# Reshaping a minibinder for L-rhamnose mutarotase

The surface covered by this binder lies on bacterial L-rhamnose mutarotase and is made of helices and their neighbouring loops. It mixes acidic and basic side chains with a tryptophan, a histidine, small alanines and exposed backbone.

Target sequence: MSLEVVAFKMQLNPGQSAEYKRRHDDIWPELSQALRDAGVIDYSIHLDDETNTLFAVMKRKTNHGLDELSNTDLMQRWWAHMADIMQTNPDNVPISTPLTNLFEL

Starting sequence of the 88-residue minibinder: DSSLSEEMREYAREIIEEAEEILGSSPEEQLIAFSRMYNPFVREGVSLELVRRYPRAYKEFARRVEAGEDVREAAEELIEILREMASQ

A model of the two together, with the target as the first chain:
Amino acid sequence: MSLEVVAFKMQLNPGQSAEYKRRHDDIWPELSQALRDAGVIDYSIHLDDETNTLFAVMKRKTNHGLDELSNTDLMQRWWAHMADIMQTNPDNVPISTPLTNLFEL
Amino acid sequence: DSSLSEEMREYAREIIEEAEEILGSSPEEQLIAFSRMYNPFVREGVSLELVRRYPRAYKEFARRVEAGEDVREAAEELIEILREMASQ
Repeated sequence: MSLEVVAFKMQLNPGQSAEYKRRHDDIWPELSQALRDAGVIDYSIHLDDETNTLFAVMKRKTNHGLDELSNTDLMQRWWAHMADIMQTNPDNVPISTPLTNLFEL
Repeated sequence: DSSLSEEMREYAREIIEEAEEILGSSPEEQLIAFSRMYNPFVREGVSLELVRRYPRAYKEFARRVEAGEDVREAAEELIEILREMASQ
């Protein structure tokens, strides 16, 4: 099975780091499972406190099902759940910018 | 699916009462409270349309707080969405 690592950045609203962490610590079990079923192997999200920039790094199958997951009721509810504390498009999808992969050990 | 349980309907009434009372608080206190008030409804029991609509209205409320604008109409919109959620 071919794997890939992708990275992207998002923007957290000022003062919301603890709430962001709390909501992810309490991630819905069905969402956690849906991510794994879609082919996500590892996924971590990190914050730069100075700029409120969230940096996400995800390892996933190259034939992942994340596009299909994006259209589900479940994923759209999660995005709506998070939308009040971060920058999003009008459809509640987080505004994200891909990062260039420069090195993997 | 989009239908609230009996227990959830009772809790929703409490949320609506709290929402109406919070209108008397500072805009900053309202900002915090309104963010948390819709959390019970997002996962189940309420239509996706309402779940998606609330954070959009919340962002307009938050914009008014930051701009120092009158927030009353935006807060009342949030309460109206909460009432629609509670009637599911």

All structures and effects on binding described here are computed by a prediction model, not measured in a laboratory. Each mutant is compared with the parent sequence, meaning the best design so far.

## Y38K

Problem: What happens when Y38, in the binder's second helix, becomes lysine?

Solution: Predicted binding is greatly reduced. The tyrosine rests against target A80 and hydrogen-bonds to the backbone of A80 and H81. The lysine mutant cannot be placed reliably, so the loss of this anchor is only a plausible cause. The parent sequence keeps Y38.

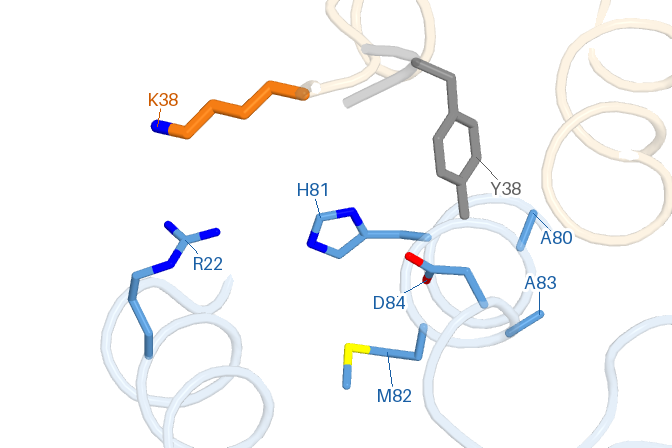
Y38K is laid onto the earlier pose, with the old side chain gray, the new one orange and target residues, including A80, H81 and D84, blue. In every panel, a dashed line is a polar contact in that particular model; the text counts only contacts that most of the models share.

## K59M

Problem: How does methionine fare in place of K59, in the binder's third helix?

Solution: This mutant is predicted to bind worse and is set aside. The lysine hydrogen-bonds to the backbone of target A83 and M86 and lies against A83 and T88. Methionine's side chain cannot donate such bonds, but the mutant's pose is too uncertain to confirm that explanation.

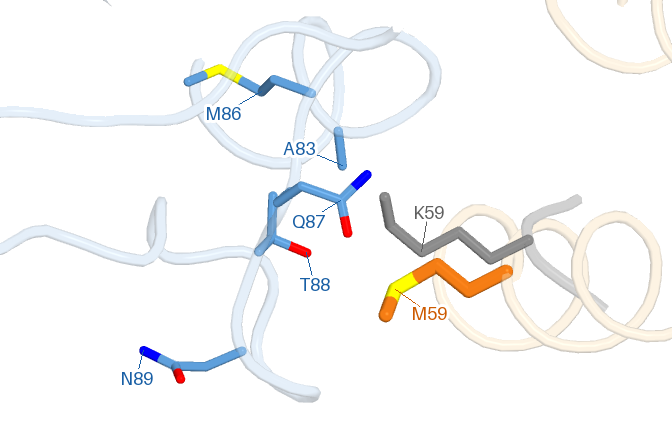
K59M is shown with target A83, M86 and T88.

## R43Y

Problem: Binder R43 sits in a loop. What does tyrosine do there?

Solution: The substitution is predicted to be deleterious, so arginine stays. Both side chains pack against target W28, but the salt bridge to target E30 disappears, as does the contact of binder V51 with target R77. This mutant alone cannot separate the effect of losing a charge from that of adding a ring.

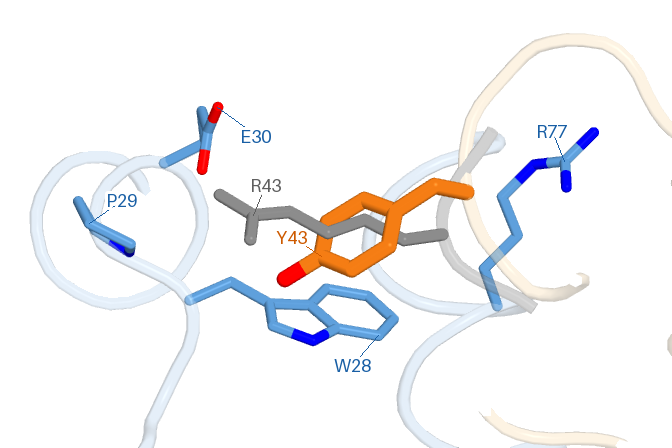
R43Y appears beside target W28, E30 and R77.

## L48D

Problem: Suppose L48, in the binder's third helix, becomes aspartate. What follows?

Solution: By the model, the mutant is far less likely to bind, and leucine is retained. Leucine nestles against target D73, Q76 and R77, whereas the mutant has no dependable pose. Even polar residues offer carbon surfaces for packing, and aspartate probably covers these poorly while bringing negative charge near D73.

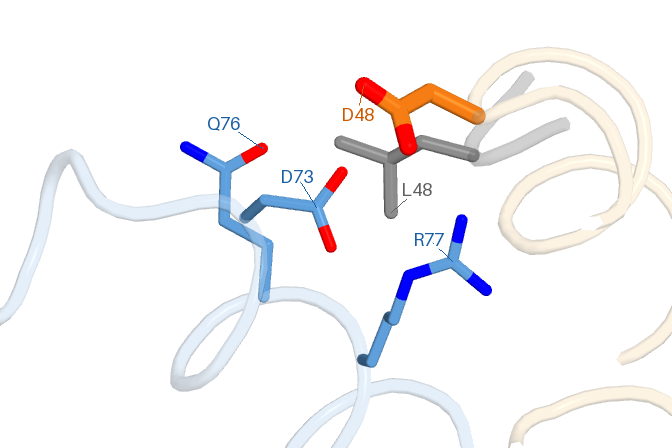
L48D is overlaid on the earlier pose near target D73, Q76 and R77.

## V42A

Problem: What comes of shortening V42, in the binder's second helix, to alanine?

Solution: Predicted binding is greatly improved. Alanine preserves valine's packing against target W28 and H81 and its backbone hydrogen bond to target R77. Nearby, binder N39 gains hydrogen bonds to target R23 and the H81 backbone, although binder V51 loses touch with R77. The smaller side chain may let the helix settle more comfortably. V42A enters the parent sequence.

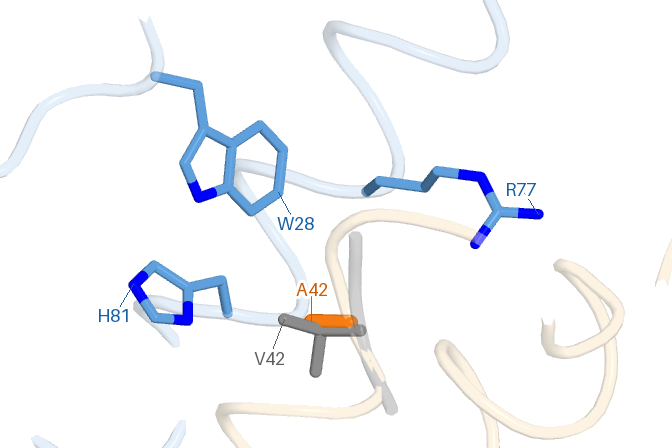
V42A is shown among target W28, R77 and H81.

## N39E

Problem: One turn along the same helix, what if binder N39 becomes glutamate?

Solution: The mutant is predicted to bind better, and N39E is carried forward. Packing against target H81 persists, while asparagine's hydrogen bonds give way to a salt bridge with target R22. That pairing apparently outweighs the nearby negative charge of target E19.

Elsewhere, binder V51 and P55 gain contact with target R77 and N92, respectively. Binder Y38 loses its hold on target A80 and a hydrogen bond to target D84.

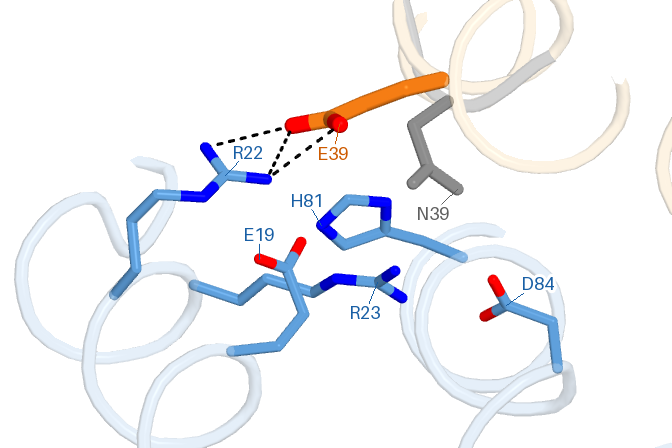
N39E is drawn with target E19, R22, R23 and H81.

## Y38K on V42A+N39E

Problem: How does lysine at binder position 38 fare in the present parent sequence?

Solution: Here it is predicted to be beneficial, and it is kept. The tyrosine now only grazes target A80 and H81. Lysine forms a salt bridge with target D84 and hydrogen-bonds to the side chain and backbone of H81, despite the like charge of target R23 nearby. Binder A42 also gains packing against target W28. The reversal suggests that the intervening substitutions leave tyrosine with little to contribute and position lysine well.

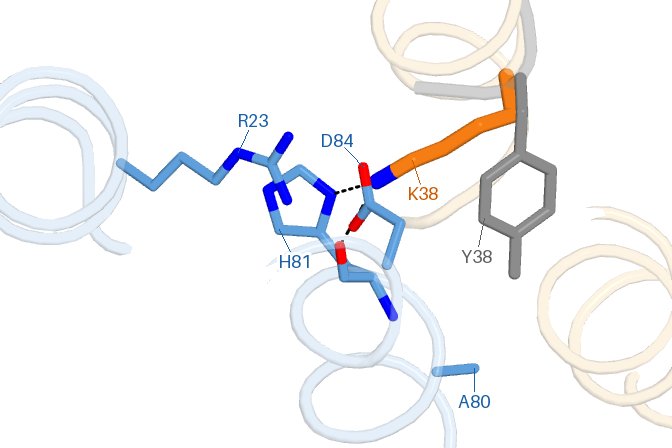
Y38K appears with target R23, A80, H81 and D84.

## V51I

Problem: Isoleucine adds a carbon to V51, in the binder's third helix. With what effect?

Solution: Predicted binding is reduced, so valine remains. Valine leans on target R77, while isoleucine only brushes R77 and A80. The larger side chain makes less contact, perhaps because its shape fits the space poorly.

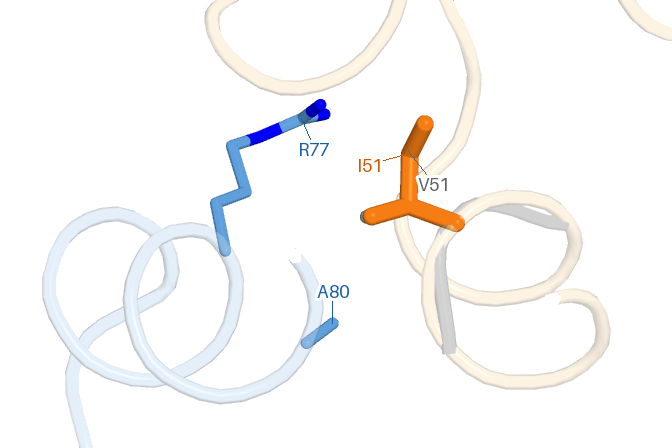
V51I is shown beside target R77 and A80.

## K38S

Problem: What does serine do in place of binder K38?

Solution: The model makes this mutant less likely to bind, and lysine stays. Serine has no lasting contact with the target, presumably being too short to reach lysine's partners, H81 and D84. Binder S35 also loses its hydrogen bond to target R23, and binder P55 its packing against target N92.

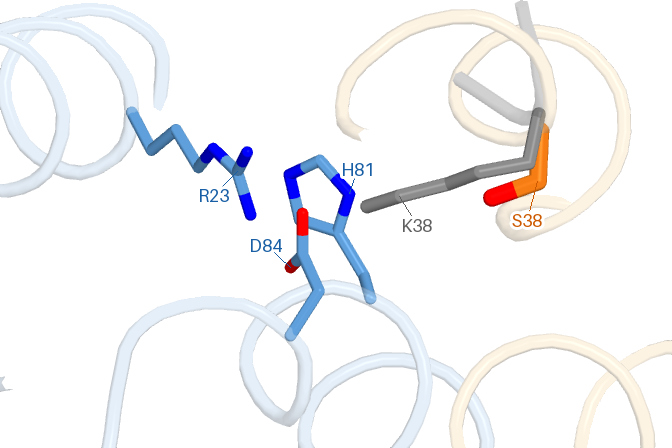
K38S is drawn with target R23, H81 and D84.

## E39D

Problem: Aspartate has the charge of binder E39 on a shorter side chain. How do they compare?

Solution: The aspartate mutant is predicted to bind far worse and is dropped. Glutamate reaches target R22 while lying against target H81. The model finds no trustworthy arrangement for the mutant, but a reasonable inference is that reach matters here as well as charge.

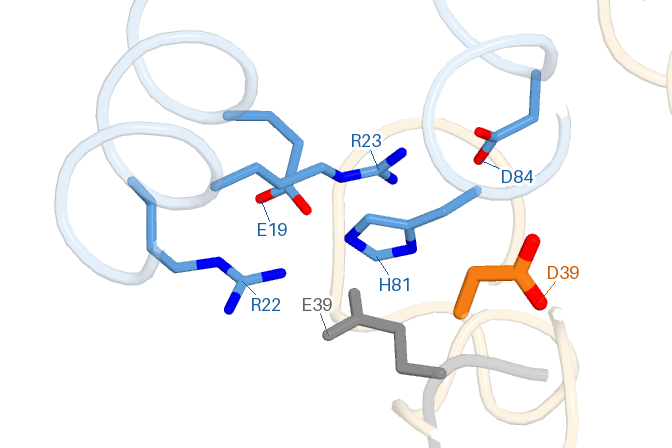
E39D is superimposed on the earlier pose near target E19, R22 and H81.

## R43E

Problem: What happens when glutamate reverses the charge of binder loop residue R43?

Solution: Predicted binding is essentially unchanged, and the parent sequence stands. Glutamate still rests on target W28, but meets target E30 as a like charge. Meanwhile, binder E39 gains a salt bridge to target R23. Either this compensates, or arginine's bridge to E30 contributes little.

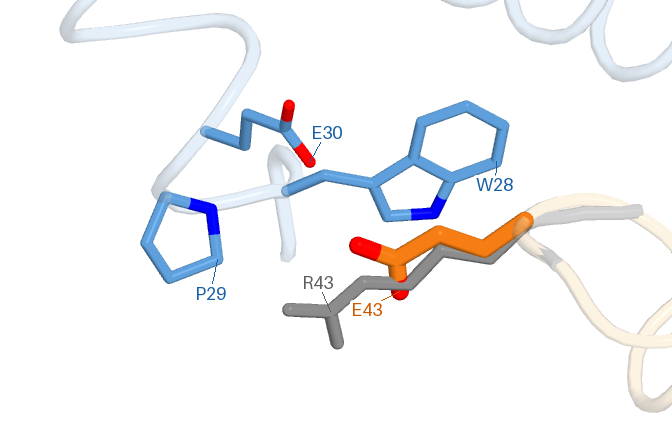
R43E appears beside target W28, P29 and E30.

## Y58K

Problem: How does lysine perform in place of Y58, in the binder's third helix?

Solution: It is predicted to be strongly deleterious, so tyrosine is retained. Lysine keeps tyrosine's packing against target D84 and adds a salt bridge to it, and binder K59 gains a hydrogen bond to target T88. However, binder K38 loses its own bridge to D84, while binder S35 and P55 lose contacts with target R23 and N92. The new lysine may be competing for an acid that already has a partner.

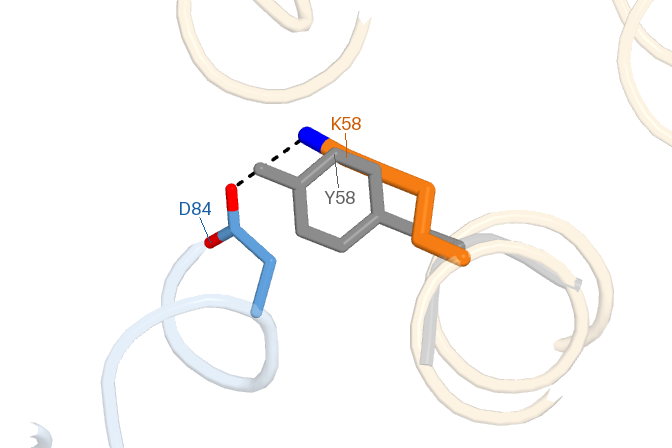
Y58K is shown with target D84.

## R36H

Problem: What if R36, in the binder's second helix, becomes histidine?

Solution: The substitution is predicted to be neutral and is not adopted. Arginine pairs with target E19 but also sits near the positive target R22. Histidine hardly reaches E19, and binder E39 gains a bridge to target R23. Lost attraction, eased repulsion and the new pairing may roughly cancel.

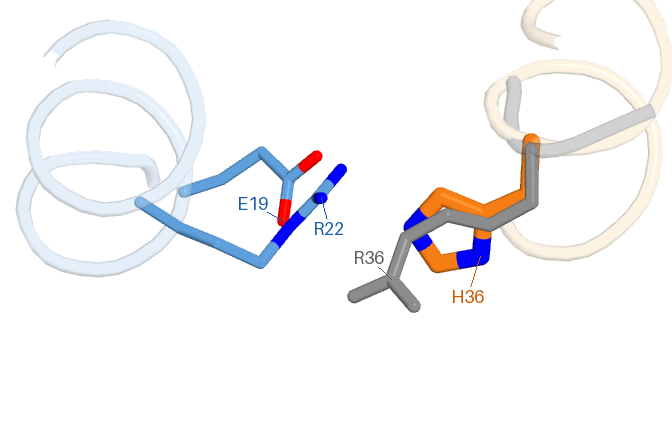
R36H is drawn beside target E19 and R22.

## P55V

Problem: Binder P55 lies in the third helix. What does valine change?

Solution: By the model, this mutant is about as likely to bind, and proline stays. Proline touches target A80, A83 and N92, of which valine keeps only A80. Other contacts shift in both directions: binder E39 and R52 gain polar links to target R23 and Q76, for example, while binder A42 and L48 lose packing against target W28 and D73. These changes seem to balance.

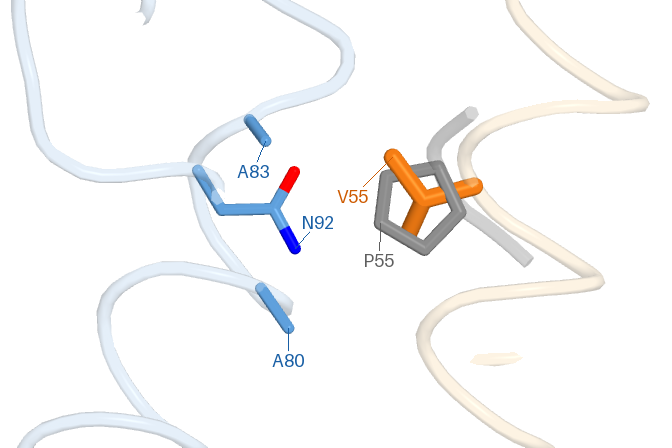
P55V appears with target A80, A83 and N92.

## P55N

Problem: And what about asparagine at the same binder position?

Solution: Predicted binding is sharply reduced, and the mutant is discarded. Asparagine trades proline's contacts for a hydrogen bond to the target A80 backbone and packing against target D84. Among other shifts, binder S35 loses its side-chain hydrogen bonds to target R23 and D84, though its backbone now bonds to R23. Since valine is tolerated, a polar group here may disturb the network around D84.

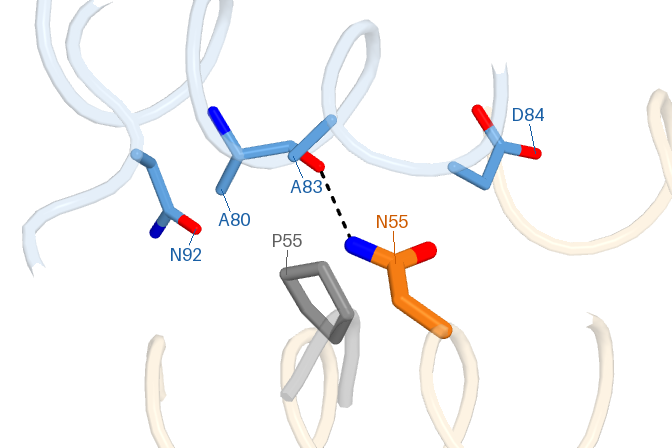
P55N is shown among target A80, A83, D84 and N92.

## R52M

Problem: What follows when methionine replaces R52, in the binder's third helix?

Solution: The mutant is predicted to bind about equally well, leaving the parent sequence as it is. Either residue hydrogen-bonds to target N92 through its own backbone, which probably explains why the side chain makes little difference.

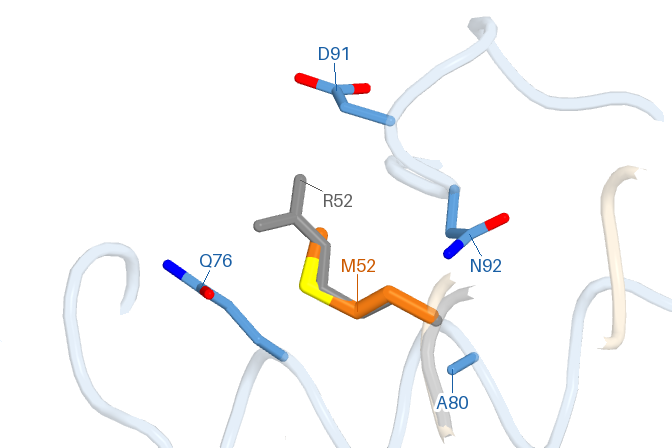
R52M is drawn near target Q76, D91 and N92.

## K59E

Problem: How does the binder respond to glutamate in place of K59?

Solution: The charge reversal is predicted to be neutral and is not carried forward. Lysine's contacts with target A83 and M86 vanish, and glutamate finds no stable partner. Binder R56, however, now packs against target P90 and hydrogen-bonds to its backbone, possibly compensating. Lysine's bonds thus seem dispensable in this parent sequence, and the contacts do not settle why K59M fares worse in the starting one.

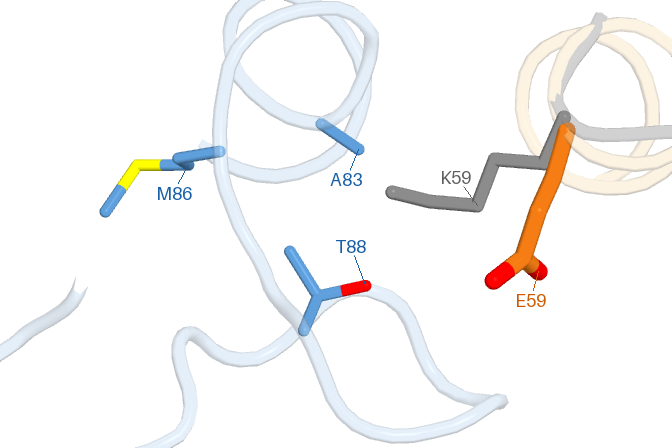
K59E appears beside target A83, M86 and T88.

## R43W

Problem: What does tryptophan do at binder loop position 43?

Solution: This mutant is predicted to bind much worse, so arginine remains. Tryptophan keeps contact with target W28 but lacks the bridge to target E30. Binder A42 also comes away from W28, and binder S35 loses its hydrogen bonds to target R23 and D84. With glutamate tolerated and tyrosine unfavorable, aromatic bulk is a likelier cause than the missing charge.

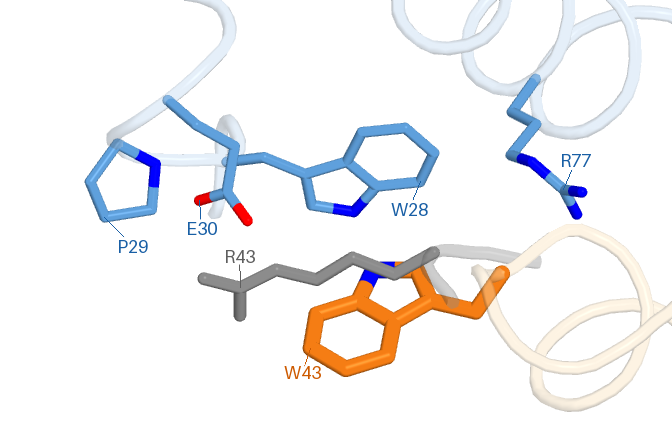
R43W is shown with target W28, E30 and R77.

## Y38K+N39E+V42A and what the target wants

The best design overall carries Y38K+N39E+V42A. It is predicted to bind far better than the starting sequence, with a confidently modelled interface.

Final sequence: DSSLSEEMREYAREIIEEAEEILGSSPEEQLIAFSRMKEPFAREGVSLELVRRYPRAYKEFARRVEAGEDVREAAEELIEILREMASQ

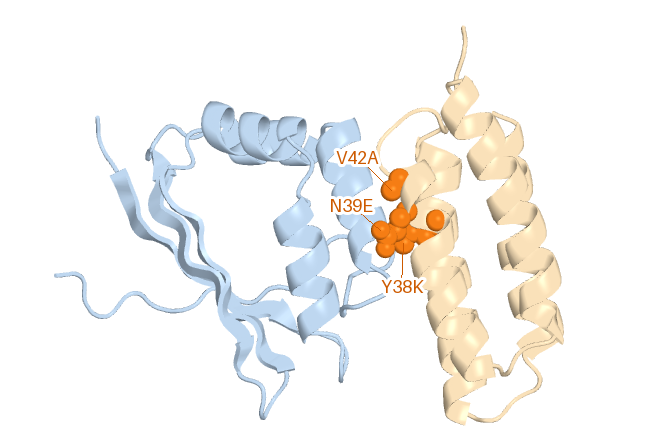
The whole final complex shows the target in pale blue and the binder in pale orange, with the Y38K+N39E+V42A side chains as orange spheres.

On the binder's second helix, the predictions favor a small alanine at 42 against target W28 and H81, and glutamate at 39, long enough to reach target R22. With those present, they favor lysine at 38 to engage target H81 and D84. Binder S35 extends this polar network to target R23 and D84.

On the third helix, they favor leucine at 48 and valine at 51 against target R77, proline or valine at 55 over target A80, and tyrosine at 58 beside target D84. The binder tolerates histidine at 36, glutamate at 43 or 59, and methionine at 52, each taken singly.

The predictions argue against aromatic rings at binder position 43, short side chains at 38 and 39, aspartate at 48, isoleucine at 51, asparagine at 55, lysine at 58 and, at least in the starting sequence, methionine at 59. They tend to favor a new polar contact when it fits the network already around it.